Researcher: A phenylalanine on one helix of the target stands out at this site. The target is the Gll0068 protein from Gloeobacter, and the binder is an 86-residue minibinder.

Target sequence: MHKMMSFQPQEKLTGVVELEHLQKLCEDDPAFEIELLQTFISDAEERLQQACLAVARGDCLALQQQAHQLSGASASVGAPAILFLARRLESGCCSGGFAEAPELCRRIGEHLEAVRAFAAQRRCSLQPG

Starting binder: MSEEKEVRPIFLGEFIKNAGSGTDEEISELVRKYGKELGLESLKKLKDQLEKLEEIAAKQYPDPDYRKALEEALKVLDELIKEEEQ

Backbone model:
């Protein structure tokens, strides 16, 4: 079995979310953590959709703007794989990186699905009933 | 099921959405919008949280726009804290 795309060490780091960072930022309050993650997920999905549209229409500036915002949000919540991919998306679009952009967007979407699953599991743990 | 909203989580979420592109005025308006609903203790906790974001930015994400947004947010937050201490 063989992977068809480039392997990136930082993208393969363990942990979808750096939980210790998120816990410290949110004062070890799981409800606070979940609220912040939900806001991040909602924003990141919108930015990813706008990035995909920018790729489809060849709009490098729009792509850079969305990737830049996604990078900052990812750093804030401690989502290192998304941060890495967003930085690469941002830096590569005007240097011939448009060929790579659809794949980077797809991989960002996969990691966002993982963050969504993580947040959902934590929310269920807080509401026993 | 009723959802009770805490102002600090909502503010922090809105801040991270806007920090990379927000003007000083937009960041100031954001802080005042949510900050005037917070008492002194909560304002101080929010300040501690933004200072933690400053540490992360310096170490892992040294971006000028993000740093400028944090500086403006902390400036306005300090003003609100001083007003509450009076």
């Amino acid at each position: 079995m063989h992977k068809m795309m480039s392997f990136q060490p930082q993208e393969k780091l363990t942990g979808v979310v750096e939980l210790e960072h998120l816990q410290k930022l949110c004062e070890d309050d799981p409800a606070f953590e979940i609220e912040l993650l939900q806001t991040f997920i909602s924003d990141a999905e919108e930015r990813l959709q706008q990035a995909c549209l920018a790729v489809a229409r060849g709009d490098c500036l729009a792509l850079q703007q969305q990737a830049h915002q996604l990078s900052g949000a990812s750093a804030s919540v401690g989502a290192p794989a998304i941060l890495f991919l967003a930085r690469r998306l941002e830096s590569g679009c005007c240097s011939g990186g448009f060929a790579e952009a659809p794949e980077l967007c797809r991989r960002i979407g996969e990691h966002l699905e993982a963050v969504r699953a993580f947040a959902a599991q934590r929310r269920c743990s807080l509401q026993p009933g | 099921m009723s959802e009770e909203k805490e102002v600090r989580p909502i503010f922090l979420g809105e801040f991270i959405k806007n920090a990379g592109s927000g003007t000083d005025e937009e960041i100031s308006e954001l802080v005042r919008k949510y900050g005037k609903e917070l008492g002194l203790e909560s304002l101080k906790k929010l300040k501690d949280q933004l200072e933690k974001l400053e540490e992360i930015a310096a170490k892992q994400y040294p971006d000028p726009d993000y740093r400028k947004a944090l500086e403006e947010a902390l400036k306005v937050l300090d003003e609100l804290i001083k007003e509450e201490e009076q």

How do they meet?

Modeller: Every structure and binding outcome here comes from a prediction, not from an assay. That phenylalanine is target Phe32. The binder's first helix lies across it and target Leu25, Leu36 and Asp43. The third helix meets target His21 and Leu25, while binder Tyr61 and Tyr66 reach the target helix bearing Gly72 and Ser76. Each mutant is built on, and compared with, the best binder so far, called the reference.

Researcher: Is the effect of Pro9→Trp on affinity positive, negative or null?

Modeller: Strongly positive, by prediction. Proline in the first helix touches target Phe32 and Glu35. Tryptophan keeps both and reaches Ala31, while binder Lys5 settles against target Asp29 and binder Arg8 leaves Phe32. The broad ring probably buries more nonpolar surface, and removing proline may steady the helix. This mutant becomes the reference.

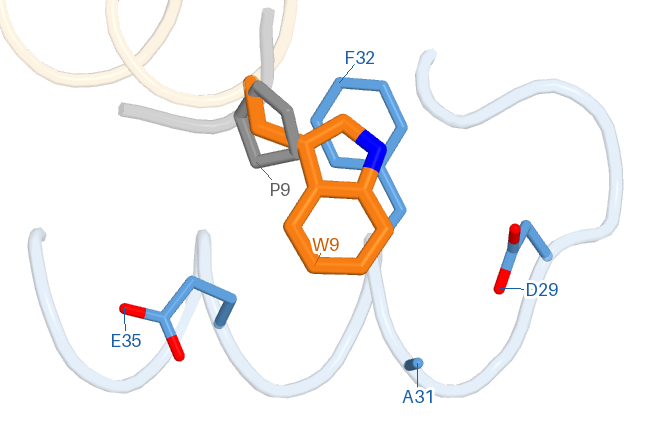
Pro9→Trp beside target Asp29, Ala31, Phe32 and Glu35, with the old side chain gray, the new one orange and target residues blue. These views use one predicted model apiece and draw its polar contacts as dashes; the description keeps to bonds found in a majority of the models.

Researcher: Would Asp65→Thr be expected to weaken the binder's hold on the target or strengthen it?

Modeller: Neither, in the prediction, so the reference stays. Aspartate in the fourth helix hydrogen-bonds to target His68, which threonine only grazes. Binder Asp63 picks up a bond to that histidine, which may compensate.

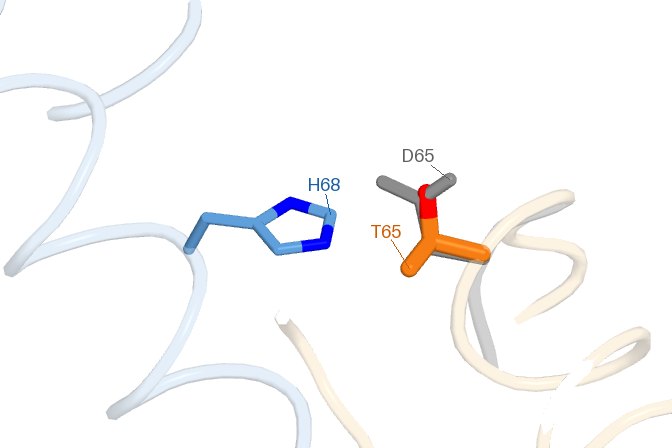
Asp65→Thr beside target His68.

Researcher: Are Ser21→Leu, Ile56→Thr and Tyr61→Gln tolerated together?

Modeller: No, predicted affinity falls sharply. Loop residue Tyr61 lies across target Ser71, Gly72, Ala75, Leu83 and Arg87, whereas glutamine only brushes Arg87. Thr56 gains a hydrogen bond to target His21 but gives up Ala75, and Leu21 adds packing around target Gln69. Uncovering the Ala75 patch is a plausible cause, though the substitutions cannot be separated.

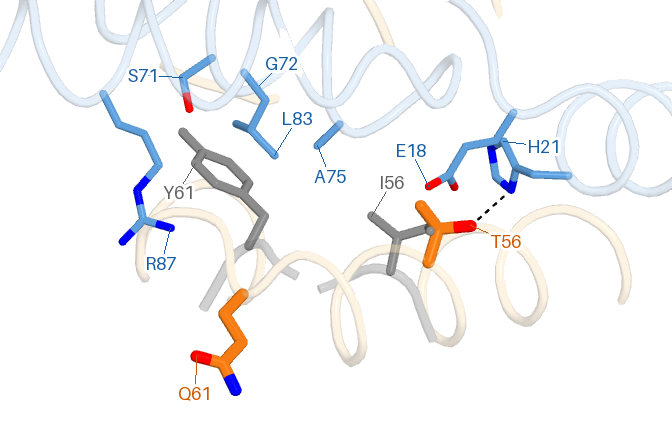
Tyr61→Gln and Ile56→Thr near target His21, Gly72, Ala75, Leu83 and Arg87.

Researcher: Is the mutant with Trp9→Pro, Gln60→Asn and Glu85→Lys predicted to improve on the reference?

Modeller: No, it is a step backward. Proline gives up target Ala31, and binder Lys5 loses its salt bridge to target Asp29. Position 60 hardly engages the target with either side chain, and position 85 has no lasting contact. The reversal at position 9 is the likeliest cause, given its earlier effect alone.

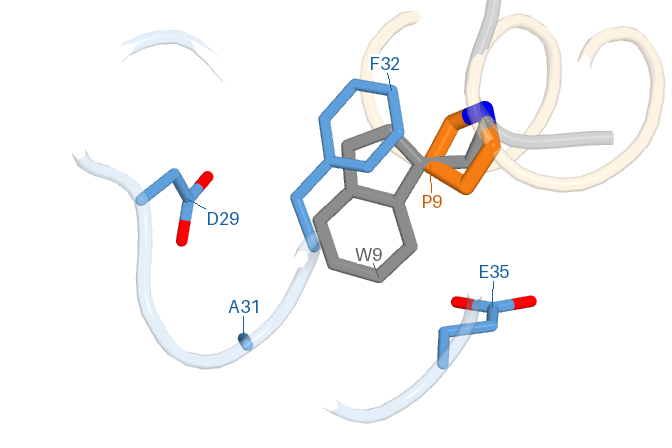
Trp9→Pro beside target Asp29, Ala31, Phe32 and Glu35.

Researcher: What do Trp9→Met, Ile16→Met and Tyr61→Phe do to binding?

Modeller: Decline, as modelled. Met9 keeps target Phe32 and Glu35 but misses Ala31. Met16 trades target Leu36 for Thr39, Phe40 and Ala73. Phe61 preserves the ring's packing but has no hydroxyl to bond to the backbone of target Gly72. Any of these could contribute.

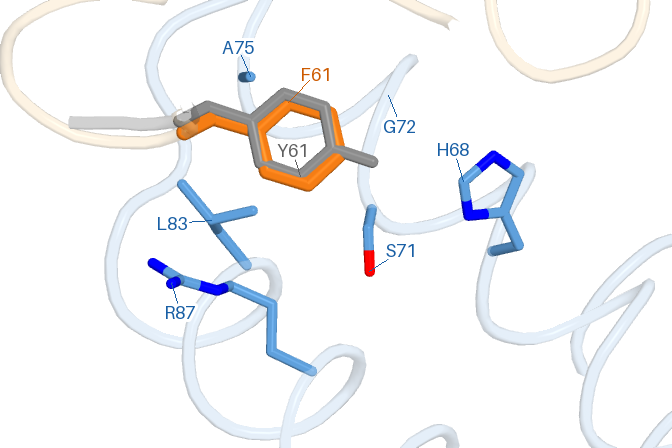
Tyr61→Phe near target Ser71, Gly72, Ala75, Leu83 and Arg87.

Researcher: What is the effect of Lys5→Glu, Ile16→Leu and Tyr66→His?

Modeller: The predicted effect is strongly negative. In the reference, Lys5 pairs with target Asp29, Ile16 rests on Leu36 and Ser76, and Tyr66 hydrogen-bonds to Ser76. The mutant cannot be placed reliably on the target, so there are no new contacts to explain the loss.

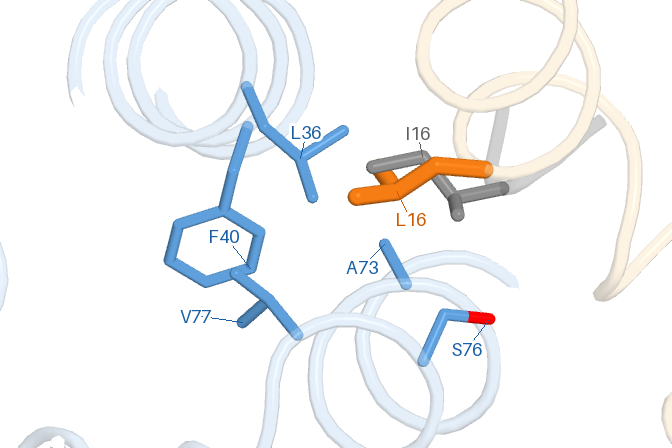
Ile16→Leu near target Leu36, Phe40, Ala73, Ser76 and Val77.

Researcher: Suppose Lys5→Glu and Ile16→Leu come with Gln49→Asn instead. Better or worse?

Modeller: Much worse, the prediction says. Glu5 loses target Asp29, and Leu16 only skims Leu36 and Ser76. In the third helix, the shorter Asn49 lacks glutamine's hydrogen bond to the backbone of target Leu25. Binder Leu12 and Tyr66 also lose packing. Even conservative substitutions change reach and branching, which may matter on a close-fitting surface.

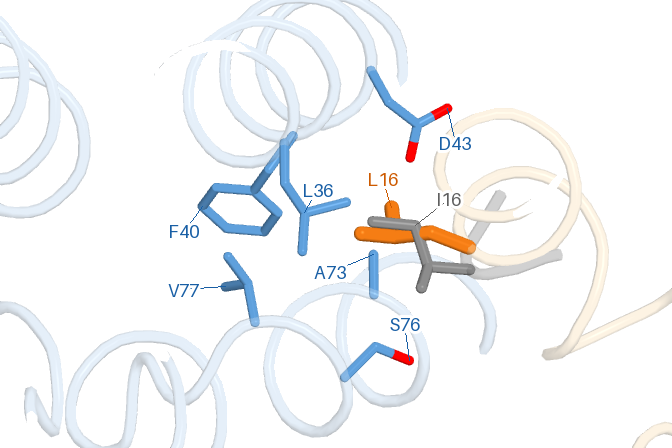
Ile16→Leu with target Leu36, Phe40, Asp43, Ala73 and Ser76.

Researcher: Does the binder tolerate Gln60→Leu, Tyr61→Phe and Tyr66→Arg?

Modeller: No, modelled affinity is lost. Leu60 gains packing on target Ala75, and Phe61 still covers its patch, again without the Gly72 bond. Arg66 scarcely meets target Gly72 and Ser76, where tyrosine packs and hydrogen-bonds. The added nonpolar contact apparently does not make up for what the tyrosines supply.

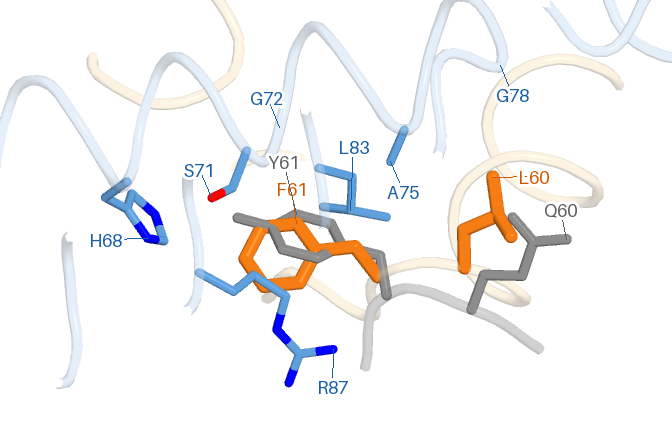
Tyr61→Phe and Gln60→Leu near target His68, Gly72, Ala75, Leu83 and Arg87.

Researcher: Do Gln49→Ile, Lys52→Val and Tyr61→His improve on the reference?

Modeller: No, they are a large predicted step backward. Ile49 and Val52 both lie against target Leu25, but the hydrogen bond from position 49 to its backbone is gone. His61 keeps only glancing contact with target Leu83 and Arg87. A smaller, more polar ring seems a poor cover for this patch, although it does not act alone here.

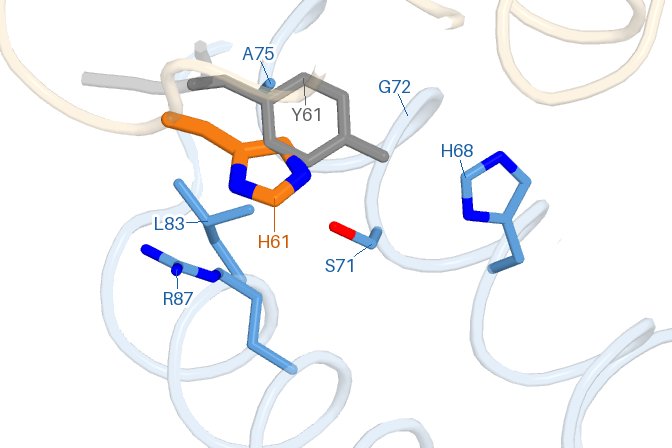
Tyr61→His near target Ser71, Gly72, Ala75, Leu83 and Arg87.

Researcher: Give me a verdict on Trp9→Ala, Tyr61→Thr and Tyr66→Gln.

Modeller: Decline, by prediction. Ala9 still touches target Phe32 and Glu35, but not Ala31. Thr61 hydrogen-bonds to target Arg87 and leaves the rest of its patch. Gln66 keeps the Ser76 bond without resting on Gly72. Polar links survive while the rings disappear, which suggests that burying surface matters.

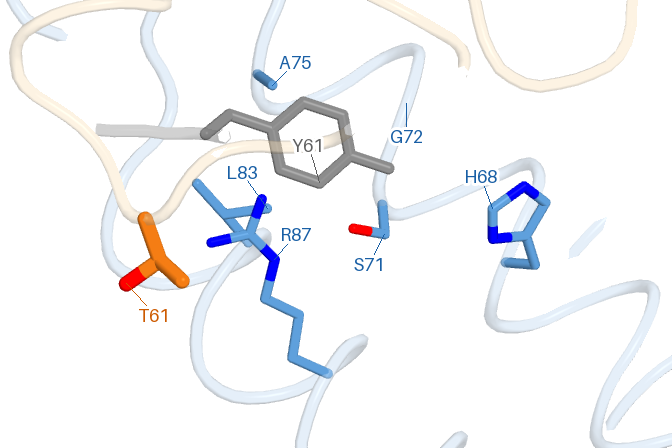
Tyr61→Thr near target Gly72, Ala75, Leu83 and Arg87.

Researcher: Is Lys5→Glu alone positive, negative or null?

Modeller: Negative for computed affinity. Lysine forms a salt bridge with target Asp29, whereas glutamate finds no stable partner. The target loop carrying Glu27 and Asp29 is acidic and probably repels it. The drop is smaller than in the earlier mutants containing Glu5, so their other substitutions likely add to the cost.

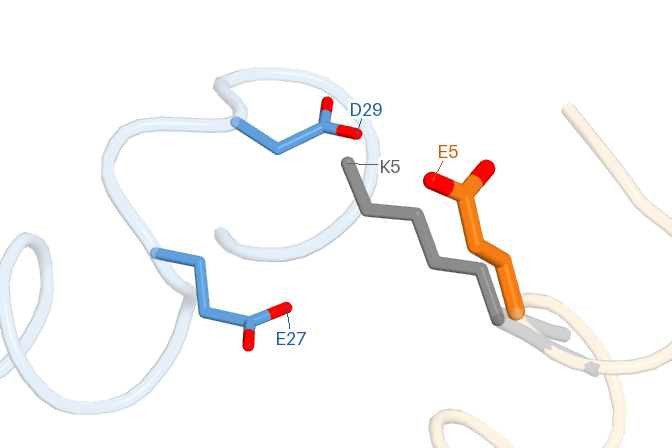
Lys5→Glu beside target Glu27 and Asp29.

Researcher: Would Lys17→Ala help or hurt?

Modeller: It is predicted to hurt greatly. Lysine in the first helix lies along target Thr39 and Asp43. Alanine keeps Asp43 but loses Thr39, and binder Tyr66 comes off target Gly72. New backbone hydrogen bonds, including one to target Arg47, do not rescue it. A long, positive side chain probably suits this acidic surface, even without a defined salt bridge.

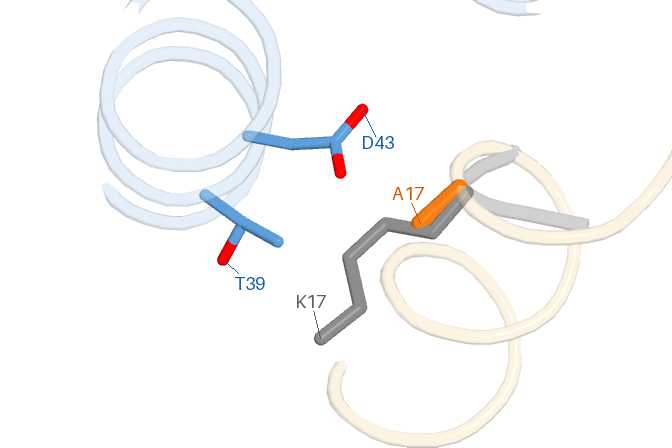
Lys17→Ala beside target Thr39 and Asp43.

Researcher: Is Gln60→Lys tolerated?

Modeller: Yes, with predicted affinity about unchanged, so it is not carried forward. Glutamine sits loosely near target Glu18, Leu83 and Arg87, and lysine forms a salt bridge with Glu18. An ion pair at the rim may gain little, because water already solvates both charges well.

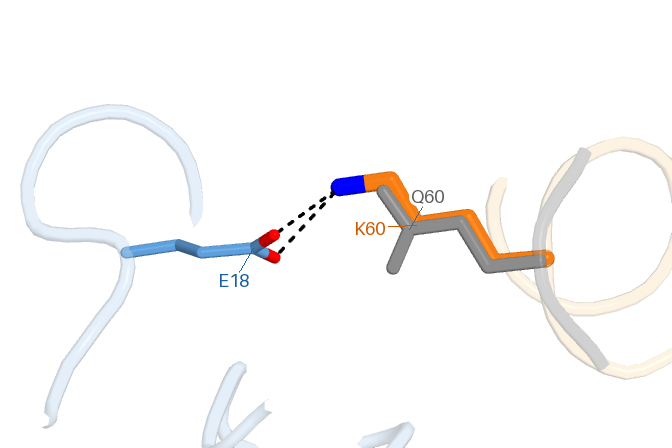
Gln60→Lys beside target Glu18.

Researcher: Is Ile56→Tyr expected to improve on the reference?

Modeller: Yes, it is a predicted improvement and becomes the reference. Isoleucine in the third helix touches target His21 and Ala75. Tyrosine keeps both, extends to Gly78 and Glu18, and hydrogen-bonds to Glu18. The ring probably fills spare room while its hydroxyl meets the polar edge. Binder Ile16 also gains target Phe40.

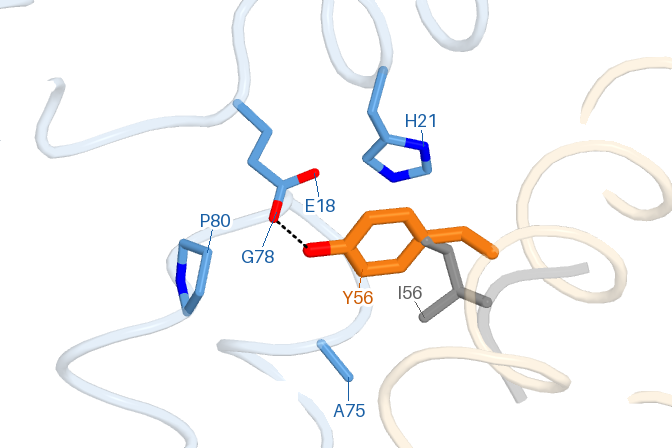
Ile56→Tyr among target Glu18, His21, Ala75, Gly78 and Pro80.

Researcher: What is the consequence of Lys17→Arg?

Modeller: None to speak of in the prediction, so lysine stays. Arginine forms salt bridges with target Asp43 and Glu46 but gives up Thr39. Together with the alanine result, this suggests that length and positive charge matter more than the exact pairing.

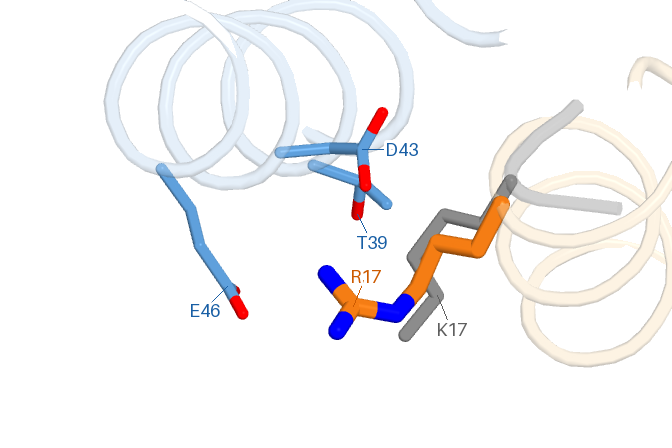
Lys17→Arg beside target Thr39, Asp43 and Glu46.

Researcher: What effect do Arg8→Leu, Leu53→Asn and Asp65→Lys have?

Modeller: A strongly negative one, as computed. Leu8 forfeits the salt bridge to target Glu27. Asn53 keeps target Ser76 but leaves Leu25, putting a polar group in a nonpolar spot. Lys65 touches target His68 without a hydrogen bond, and binder Tyr56 loses its bond to target Glu18. Since position 65 accepts threonine, the other substitutions are more suspect, but none is isolated.

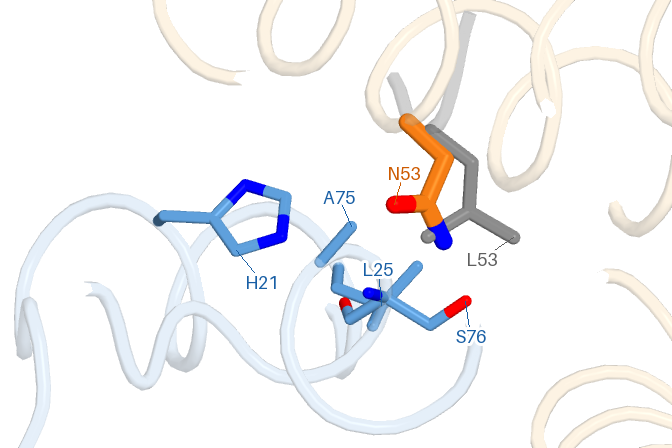
Leu53→Asn near target His21, Leu25, Ala75 and Ser76.

Researcher: With Trp9→Leu, Gly20→Asn and Lys52→Glu, would predicted affinity fall or rise?

Modeller: It rises, and all are carried forward. Leu9 keeps target Phe32 and Glu35 and trades Ala31 for Leu36, while binder Met1 covers Ala31 and Phe32. Loop residue Asn20 packs against target His68 and bonds to its backbone. Where Lys52 only grazes target His21 and Lys24, glutamate hydrogen-bonds to His21 and lies against Lys24 and Leu25. Its charge plausibly suits that lysine, but no single substitution can take the credit.

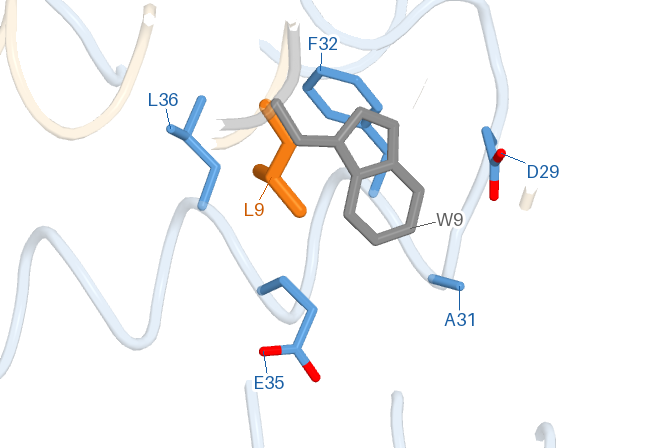
Trp9→Leu beside target Ala31, Phe32, Glu35 and Leu36.

Researcher: Which design is best overall?

Modeller: That mutant, which differs from the start by Pro9→Leu, Gly20→Asn, Lys52→Glu and Ile56→Tyr. It is predicted to bind far better than the starting design, with a confidently modelled interface.

Final binder: MSEEKEVRLIFLGEFIKNANSGTDEEISELVRKYGKELGLESLKKLKDQLEELEEYAAKQYPDPDYRKALEEALKVLDELIKEEEQ

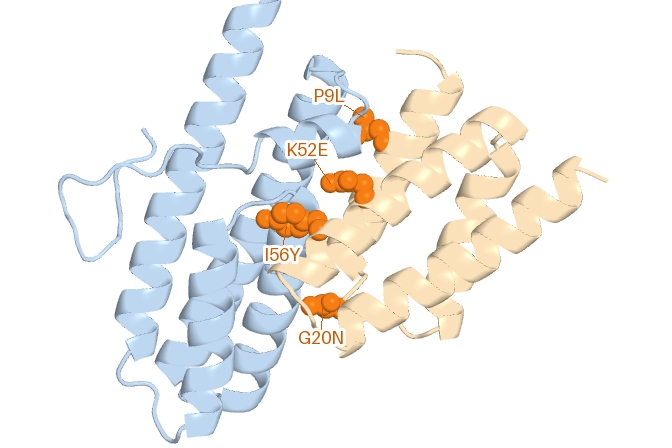
The final complex, with the target pale blue, the binder pale orange and side chains that differ from the start as orange spheres.

Researcher: So what does this target want from a binder?

Modeller: The predictions favor nonpolar cover for target Leu25, Phe32 and Leu36: tryptophan or leucine at binder position 9, alongside Leu12, Ile16 and Leu53. They favor tyrosine at position 56, between target Glu18 and Ala75, and at 61 and 66, around target Gly72 and Ser76. Positive side chains suit positions 5 and 8, facing target Asp29 and Glu27, and 17, facing target Asp43. Binder Gln49, Asn20 and Glu52 supply hydrogen bonds, while positions 60 and 65 show some freedom.

The predictions argue against proline at position 9, glutamate at 5 and alanine at 17. Replacing Ile16, Gln49, Leu53, Tyr61 or Tyr66 also looks costly, though that evidence comes only from combined substitutions. An extra salt bridge at the rim is not enough by itself to raise predicted affinity.